# Mutations in a minibinder against a Bacillales NUDIX domain-containing protein

The starting design was a 69-residue minibinder that laid its first two helices against strands and loops of the target, a NUDIX domain-containing protein from Bacillales. All structures and binding effects described here came from computational prediction, with no laboratory testing.

Target sequence: MYPRANTLGLMIKDNCILLEEFEGKHSKGTGLYYRPIGGTIELGERSDVALIREYSEELGVDISINRYMSCIENIFKIDESVGHEITQIYLVDFKDTNLYEKDLFTVTEGNRVSYAMWIEKEDIITGKKILYPDGLTELLRRGFA

Starting design: MQKELEQLVLEHRKTNDPATARLMRELHEVAMNPKHSAAIEAMIEEAKGLDMEAARKLIEETVARLKAQ

Predicted starting complex, target first:
């Protein structure tokens, strides 16, 4: 068992962030929780390249990397299972600016479906909506430009 | 049908309710099977004439029925 090398994109529109919605058990309880689009960095793959690939695979869209933001390390438990992630965070933009007008993005992985949508930063910052990984909410509170 | 499903999801997602979120995901997953297309389209059309609670119940019943097939 080894830490997962991960990468996530912060796609921002006004006061909202594009986040994927999940329902189920998570480290802070059961219910709705949110994560940015992204995924595992493959062996031999740079993290920015991985992030572009993940947006293409999950949403079918092209992005550009605006800038590197931060690296976040998380160690957590769900029931008896330990999770460990090292996550590269990038600020990203849609190449097709018409996509900023879209309200809902269908995310497919095999036969599984989820949705990504524009979530108000305020809902995240106040704790009304739970954002993973831990540390990302604090990053948003700092108000990066 | 994709756009109609997304619109339905957006409308029902306003409740911020975990059970509703699960239901919308299950609806979309069932809709991915082409043999269910006609039933899903009929359900969407019927839902237009219903208030939110009645539409949600129709969706629940439809998903349960189609998953049993």
């Amino acid at each position: 068992m080894y830490p997962r090398a991960n990468t996530l994109g912060l796609m921002i529109k006004d006061n909202c962030i594009l986040l994927e919605e999940f329902e189920g058990k998570h480290s802070k309880g059961t219910g709705l929780y949110y994560r940015p689009i992204g995924g595992t960095i493959e062996l031999g793959e740079r993290s920015d390249v991985a992030l572009i690939r993940e947006y293409s695979e999950e949403l079918g869209v092209d992005i550009s990397i605006n800038r590197y933001m931060s690296c976040i390390e998380n160690i957590f438990k769900i029931d008896e299972s330990v999770g460990h992630e090292i996550t590269q965070i990038y600020l990203v933009d849609f190449k097709d600016t018409n996509l900023y007008e879209k309200d809902l993005f269908t995310v497919t992985e095999g036969n599984r479906v989820s949705y990504a949508m524009w979530i108000e930063k305020e809902d995240i910052i106040t704790g009304k909506k739970i954002l993973y990984p831990d540390g990302l909410t604090e990053l948003l509170r700092r108000g990066f430009a | 049908m994709q756009k109609e499903l997304e619109q339905l999801v957006l409308e029902h997602r306003k409740t911020n309710d975990p059970a509703t979120a699960r239901l919308m995901r299950e609806l979309h997953e069932v809709a991915m099977n082409p043999k269910h297309s006609a039933a899903i389209e009929a359900m969407i059309e019927e839902a237009k004439g219903l208030d939110m609670e009645a539409a949600r119940k129709l969706i629940e019943e439809t998903v349960a029925r189609l998953k049993a097939q």

Binder helix 1 ran past the target's Asp103, Leu104 and Thr106, and its Arg13 formed a salt bridge with target Glu21. Helix 2 reached the target's Glu23, Leu32, Val113 and Tyr115. Each mutant was made from the best design so far, the incumbent, and compared with it. All mutations were in the binder.

## 1. Positions 6 and 29

Glutamine was put in place of both Glu6, which touched target Leu104 and hydrogen-bonded to Thr106, and Glu29, which bonded to the backbone of target Val113. The pair amounted to a downgrade in predicted binding. No reliable pose emerged, and the effects of removing the two charges could not be separated.

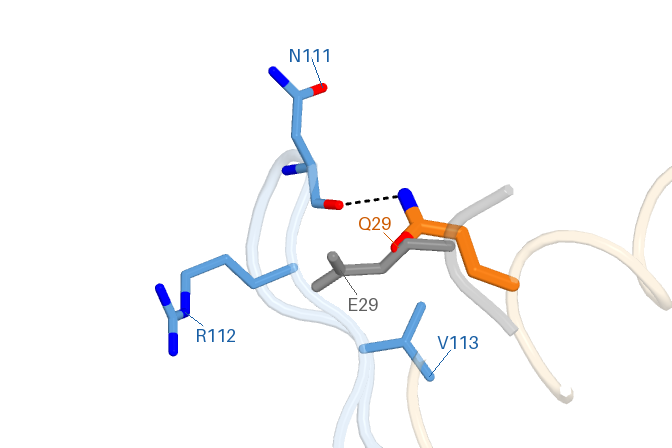
Glutamine in place of Glu29 near target Asn111, Arg112 and Val113, with the old side chain gray, the new one orange and target residues blue. These views use one predicted model apiece and draw its polar contacts as dashes; some don't hold up in repeat predictions, and the text doesn't count them.

## 2. Position 10

This mutant had threonine in place of Leu10, which packed against target Asp103 and Leu104 from helix 1. Its predicted binding strength shrank sharply. The binder could not be placed with confidence, perhaps because a smaller, polar side chain covered that loop poorly.

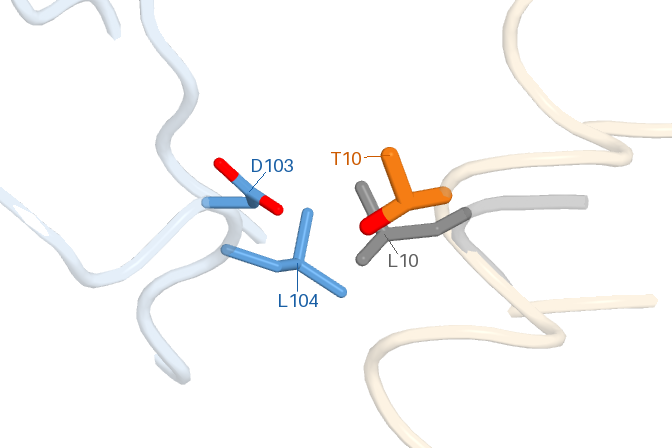
Threonine in place of Leu10, with target Asp103 and Leu104.

## 3. Positions 13 and 25

Lysine stood in place of Arg13, which paired with target Glu21 and touched Met117, and histidine in place of Arg25, which lay on target Val113 near the like-charged Arg112. Against the incumbent, the mutant was predicted to lose heavily on binding. Its pose was uncertain, and either mutation could have been responsible.

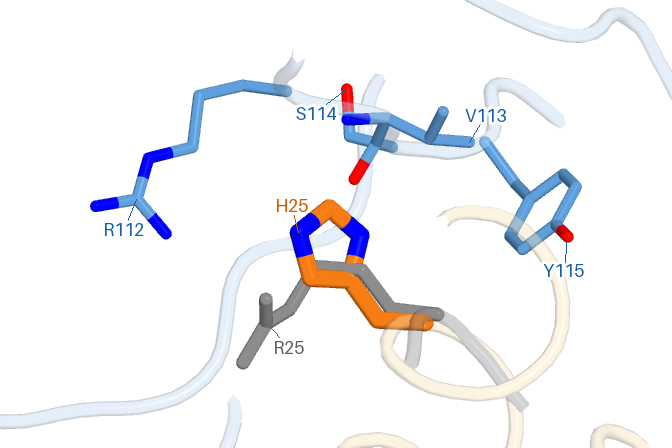
Histidine in place of Arg25, overlaid on the earlier pose, with target Arg112, Val113 and Tyr115.

## 4. Positions 9 and 22

Methionine was put in place of Val9, which rested on target Leu104 and Tyr115, and glutamine in place of Arg22, the salt-bridge partner of target Glu23. Together they were a predicted downgrade to binding. No dependable pose was found; crowding by methionine or loss of the charge pair might explain this.

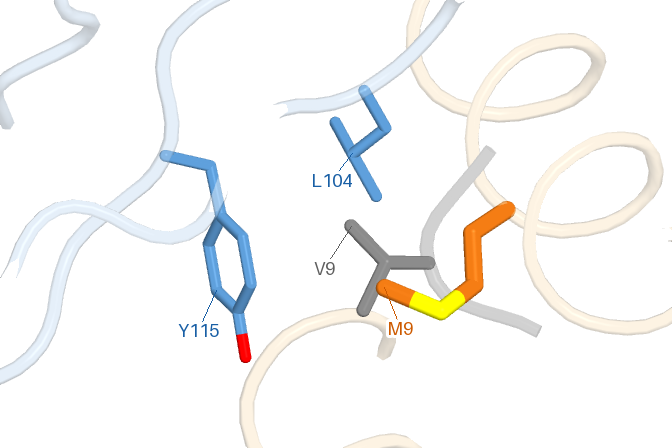
Methionine in place of Val9, with target Leu104 and Tyr115.

## 5. Position 25

The sole mutation was histidine in place of Arg25, the helix 2 residue beside target Arg112 and Val113. Predicted binding strength grew, and the mutant became the incumbent.

His25 hydrogen-bonded to the side chain and backbone of target Glu21 and packed against Tyr115. The hydrogen bond to target Thr106 passed from binder Glu6 to His28. A compact, largely neutral ring probably relieved repulsion from target Arg112 while supplying polar contacts. This result also implicated Lys13 in mutant 3.

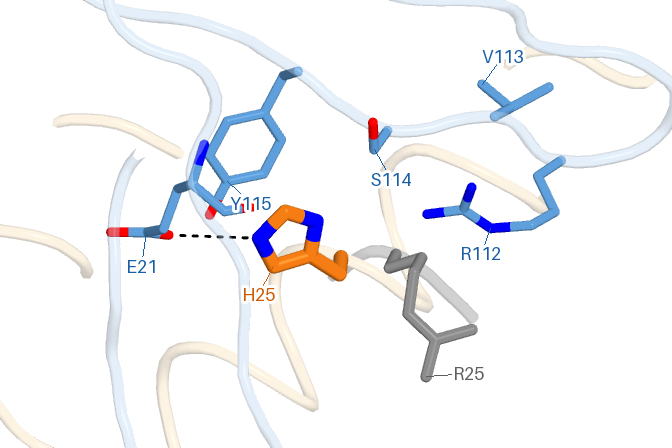
Histidine in place of Arg25, with target Glu21, Arg112, Val113 and Tyr115.

## 6. Positions 21 and 32

On helix 2, leucine was put in place of Ala21, which touched target Leu32, and glutamine in place of Met32, which touched target Val113. The mutant was predicted to beat the incumbent on binding, and both mutations were kept.

Leu21 only grazed target Leu32 and Lys129, while Gln32 stayed on target Val113. The pose shifted: binder Asn16 gained hydrogen bonds to target Asp123 and Lys129, Arg13 packed against target Met117, and Val9 lost its packing. The repositioning may have mattered more than either side chain's own contacts.

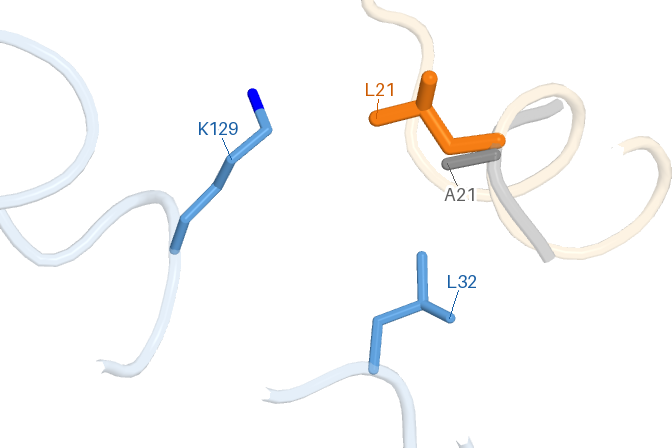
Leucine in place of Ala21, with the old binder overlaid on the new pose beside target Leu32 and Lys129.

## 7. Position 10

This mutant had isoleucine in place of Leu10, still seated on target Asp103 and Leu104. The exchange was a large downgrade to predicted binding. No trustworthy pose remained, and the contacts did not explain such a response to an isomer.

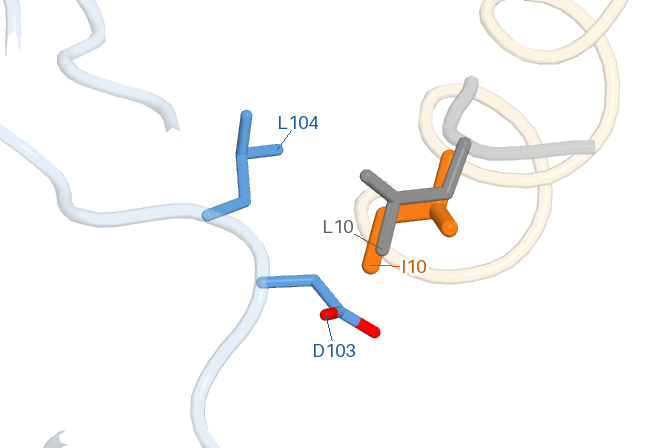
Isoleucine in place of Leu10, with target Asp103 and Leu104.

## 8. Positions 10 and 28

Asparagine stood in place of both Leu10, on target Asp103 and Leu104, and His28, on target Tyr115. Predicted binding strength fell steeply, leaving no well-defined pose. Small polar amides were probably poor substitutes for a hydrophobic side chain and a ring, although neither mutation was isolated.

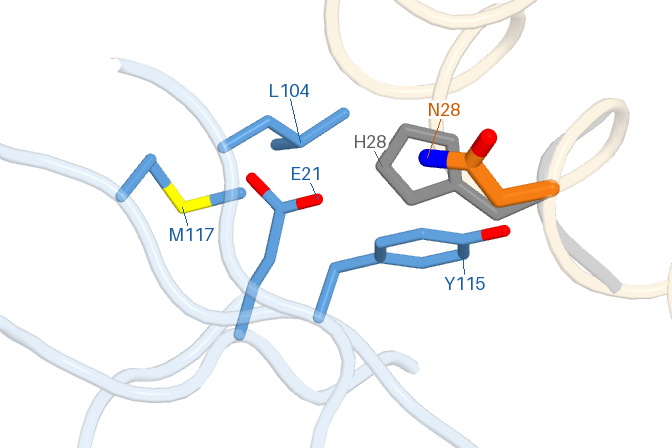
Asparagine in place of His28, overlaid on the earlier pose, with target Leu104, Tyr115 and Met117.

## 9. Positions 10 and 21

Valine was put in place of Leu10, which packed against target Asp103 and Leu104, and alanine in place of Leu21, which brushed target Leu32 and Lys129. The mutant was predicted to trail the incumbent by far. Its placement was unresolved, possibly because both mutations removed nonpolar bulk.

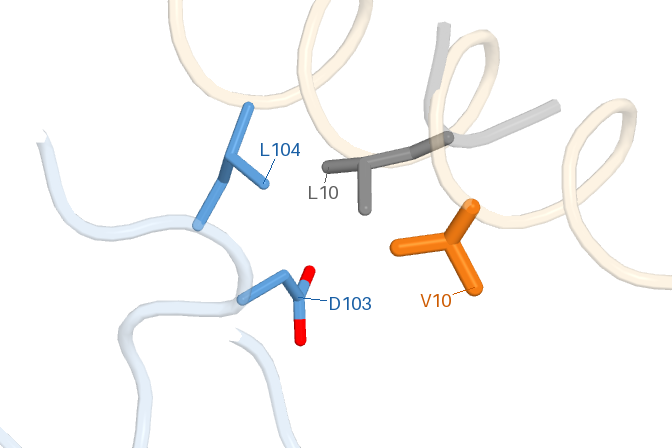
Valine in place of Leu10, with target Asp103 and Leu104.

## 10. Position 21

This mutant had phenylalanine in place of Leu21, which made only light contact with target Leu32 and Lys129. It represented a major downgrade in predicted binding. No convincing pose was obtained, suggesting that the space was too limited for a rigid aromatic ring.

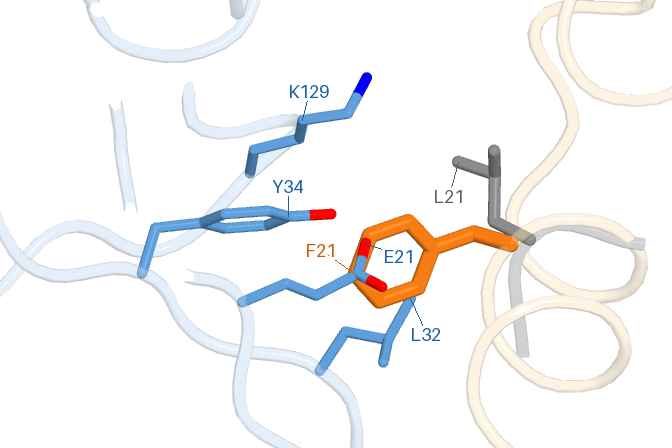
Phenylalanine in place of Leu21, overlaid on the earlier pose, with target Leu32, Tyr34 and Lys129.

## 11. Positions 28 and 29

Tyrosine stood in place of His28, which packed against target Tyr115, and glutamine in place of Glu29, which by then had no consistent target contact. Predicted binding strength increased, and both mutations were carried forward.

Tyr28 lay on target Ser114 and Tyr115 and hydrogen-bonded to Thr106, while Gln29 bonded to the backbone of target Val113. Binder Val9 and Arg13 also gained contacts with target Tyr115. The larger ring and the neutral amide may both have helped seat helix 2 on this strand.

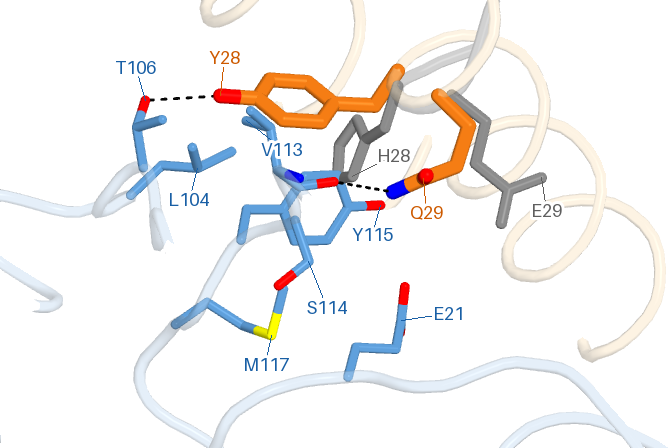
Tyrosine in place of His28 and glutamine in place of Glu29, with target Thr106, Val113, Ser114 and Tyr115.

## 12. Positions 10 and 16

Methionine was put in place of Leu10, on target Asp103 and Leu104, and tryptophan in place of Asn16, a loop residue hydrogen-bonded to target Asp123 and Lys129. Against the incumbent, this was a heavy predicted loss, without a settled pose. Bulky tryptophan was unlikely to reproduce both polar contacts, though methionine may also have contributed.

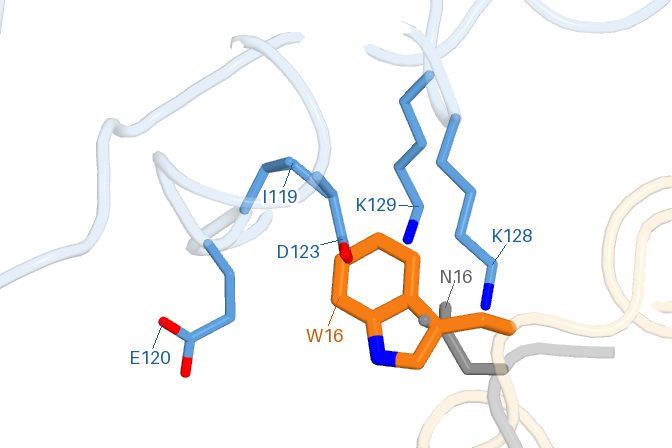
Tryptophan in place of Asn16, overlaid on the earlier pose, with target Asp123, Lys128 and Lys129.

## 13. Positions 10 and 13

This mutant had isoleucine in place of Leu10, on target Asp103 and Leu104, and alanine in place of Arg13, which engaged target Glu21, Tyr115 and Met117. The combination was a severe downgrade to predicted binding, with no reliable pose. Alanine could supply neither arginine's charge nor its reach, but isoleucine had earlier been harmful alone, so the cause was ambiguous.

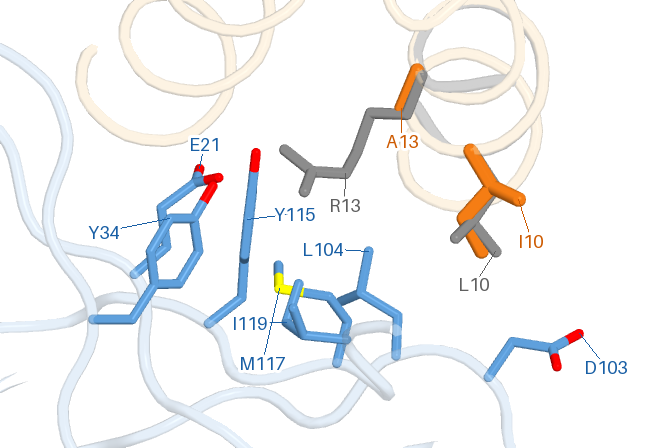
Isoleucine in place of Leu10 and alanine in place of Arg13, overlaid on the earlier pose, with target Glu21, Leu104, Tyr115 and Met117.

## 14. Positions 10 and 28

Isoleucine stood in place of Leu10, on target Asp103 and Leu104, and phenylalanine in place of Tyr28, which touched target Ser114 and Tyr115 and bonded to Thr106. Predicted binding strength grew, and this mutant became the incumbent.

Both new residues retained the old packing. Phe28 lacked the hydroxyl, but binder Glu6 regained its hydrogen bond to target Thr106, and Arg13 added packing against target Tyr115. The ring therefore seemed more important than its hydroxyl. The effect of isoleucine apparently depended on the surrounding sequence, for reasons the contacts did not reveal.

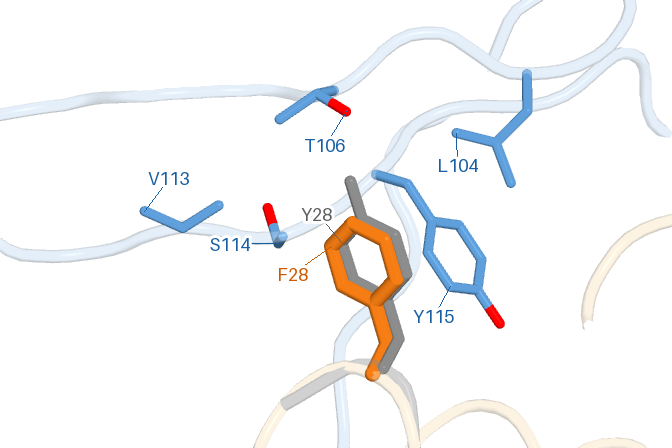
Phenylalanine in place of Tyr28, with target Thr106, Ser114 and Tyr115.

## 15. Positions 13 and 28

Methionine was put in place of Arg13, the partner of target Glu21, Tyr115 and Met117, and serine in place of Phe28, on target Ser114 and Tyr115. The mutant was predicted to fall far behind the incumbent and could not be positioned reliably. Losing a salt bridge and an aromatic contact together probably undermined both helices' hold.

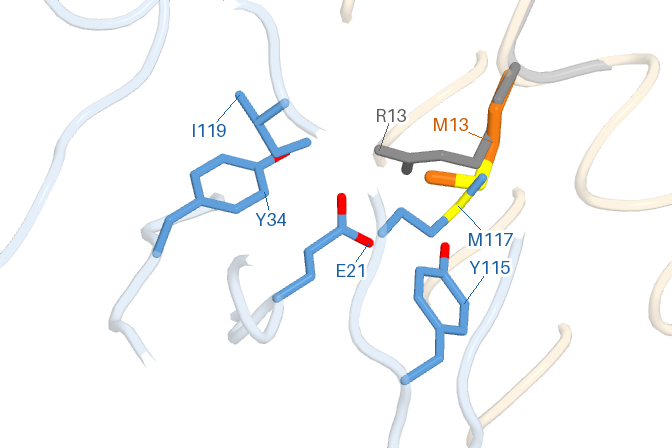
Methionine in place of Arg13, overlaid on the earlier pose, with target Glu21, Tyr115 and Met117.

## 16. Positions 6 and 32

This mutant had leucine in place of Glu6, which touched target Leu104 and bonded to Thr106, and methionine in place of Gln32, on target Val113. The pair was a downgrade in predicted binding.

Both residues kept their packing, and the backbone of binder His25 gained a bond to target Tyr115. However, target Thr106 lost its hydrogen bonds to binder positions 2 and 6, which probably loosened the start of helix 1.

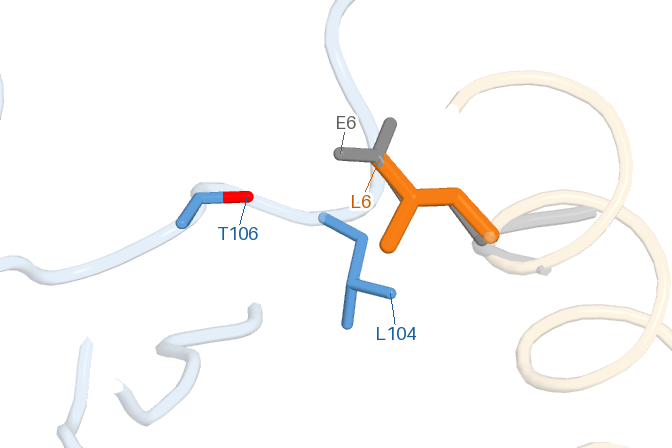
Leucine in place of Glu6, with target Leu104 and Thr106.

## 17. Positions 13 and 21

Phenylalanine stood in place of Arg13, which engaged target Glu21, Tyr115 and Met117, and lysine in place of Leu21, which skimmed target Glu21, Leu32, Tyr34, Tyr115 and Lys129. Predicted binding strength dropped greatly, and the pose was indeterminate. The salt bridge could no longer form at position 13, and the new lysine may have repelled target Lys129.

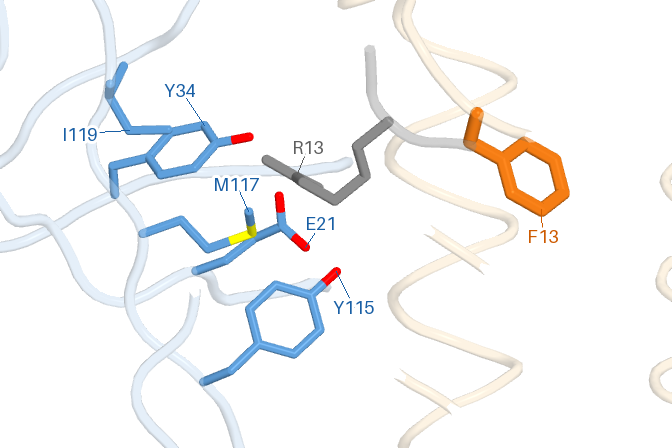
Phenylalanine in place of Arg13, overlaid on the earlier pose, with target Glu21, Tyr115 and Met117.

## 18. Positions 6 and 22

Aspartate was put in place of Glu6, on target Leu104 and Thr106, and lysine in place of Arg22, which paired with target Glu23. Against the incumbent, the mutant was predicted to lose on binding.

Asp6 still touched target Leu104 but made no bond to Thr106, and Lys22 merely brushed target Glu23 and Leu32. Binder Gln2 lost its bond to target Thr106, and Arg13 its contacts with target Tyr115. Both charges were conserved, so the shorter reach of the new side chains was a plausible cause.

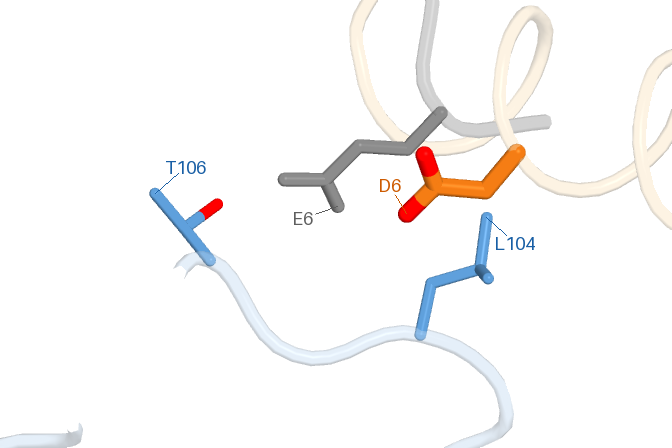
Aspartate in place of Glu6, with target Leu104 and Thr106.

## 19. Positions 16 and 21

This mutant had aspartate in place of Asn16, which bonded to target Asp123 and Lys129, and valine in place of Leu21, in light contact around target Leu32. It amounted to a large predicted downgrade to binding.

Asp16 formed a salt bridge with target Lys129 but no longer bonded to Asp123, which may have repelled it. Asp16 and Val21 both touched target Leu32, and Val21 also met target Glu23. Binder His25 lost its packing against target Phe22, Glu23 and Leu32, and new contacts by His25 and Phe28 apparently did not compensate.

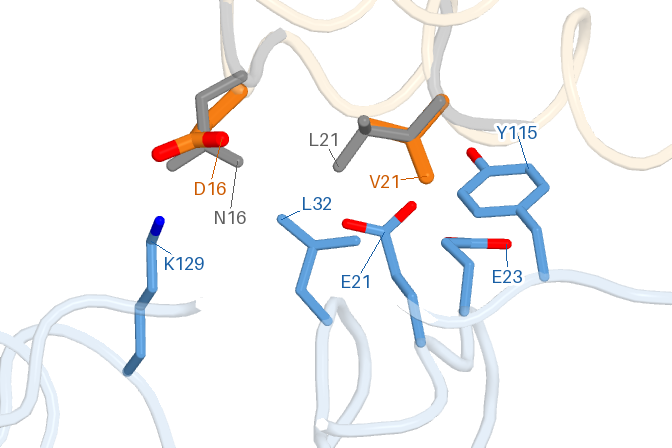
Aspartate in place of Asn16 and valine in place of Leu21, with the old binder overlaid on the new pose beside target Glu23, Leu32 and Lys129.

## The final design and the target's preferences

Mutant 14 was the best overall, with a confidently modelled interface and far better predicted binding than the start. It carried the substitutions Ile10, Leu21, His25, Phe28, Gln29 and Gln32.

Final design: MQKELEQLVIEHRKTNDPATLRLMHELFQVAQNPKHSAAIEAMIEEAKGLDMEAARKLIEETVARLKAQ

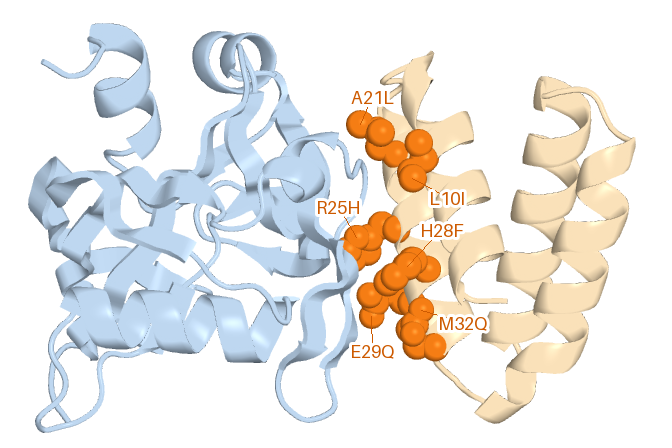
The final complex, with the target pale blue, the binder pale orange and side chains differing from the start shown as orange spheres.

The predictions favored binder Arg13 and His25 around target Glu21, with an aromatic ring at position 28 against target Ser114 and Tyr115. Every mutant lacking Arg13 fared far worse, although each carried a second mutation. On helix 1, they favored Val9 and either leucine or, depending on context, isoleucine at position 10 over target Leu104, with Gln2 and Glu6 reaching target Thr106. Neutral amides suited the periphery: Asn16 between target Asp123 and Lys129, and Gln29 and Gln32 beside target Val113. Binder Arg22 supplied a salt bridge to target Glu23, and leucine was the preferred filler at position 21.

The predictions argued against a positive charge near target Arg112, phenylalanine at binder position 21 and small or polar residues at position 10. Less directly, they also disfavored removing the ring at position 28 or shortening the charged side chains at positions 6 and 22.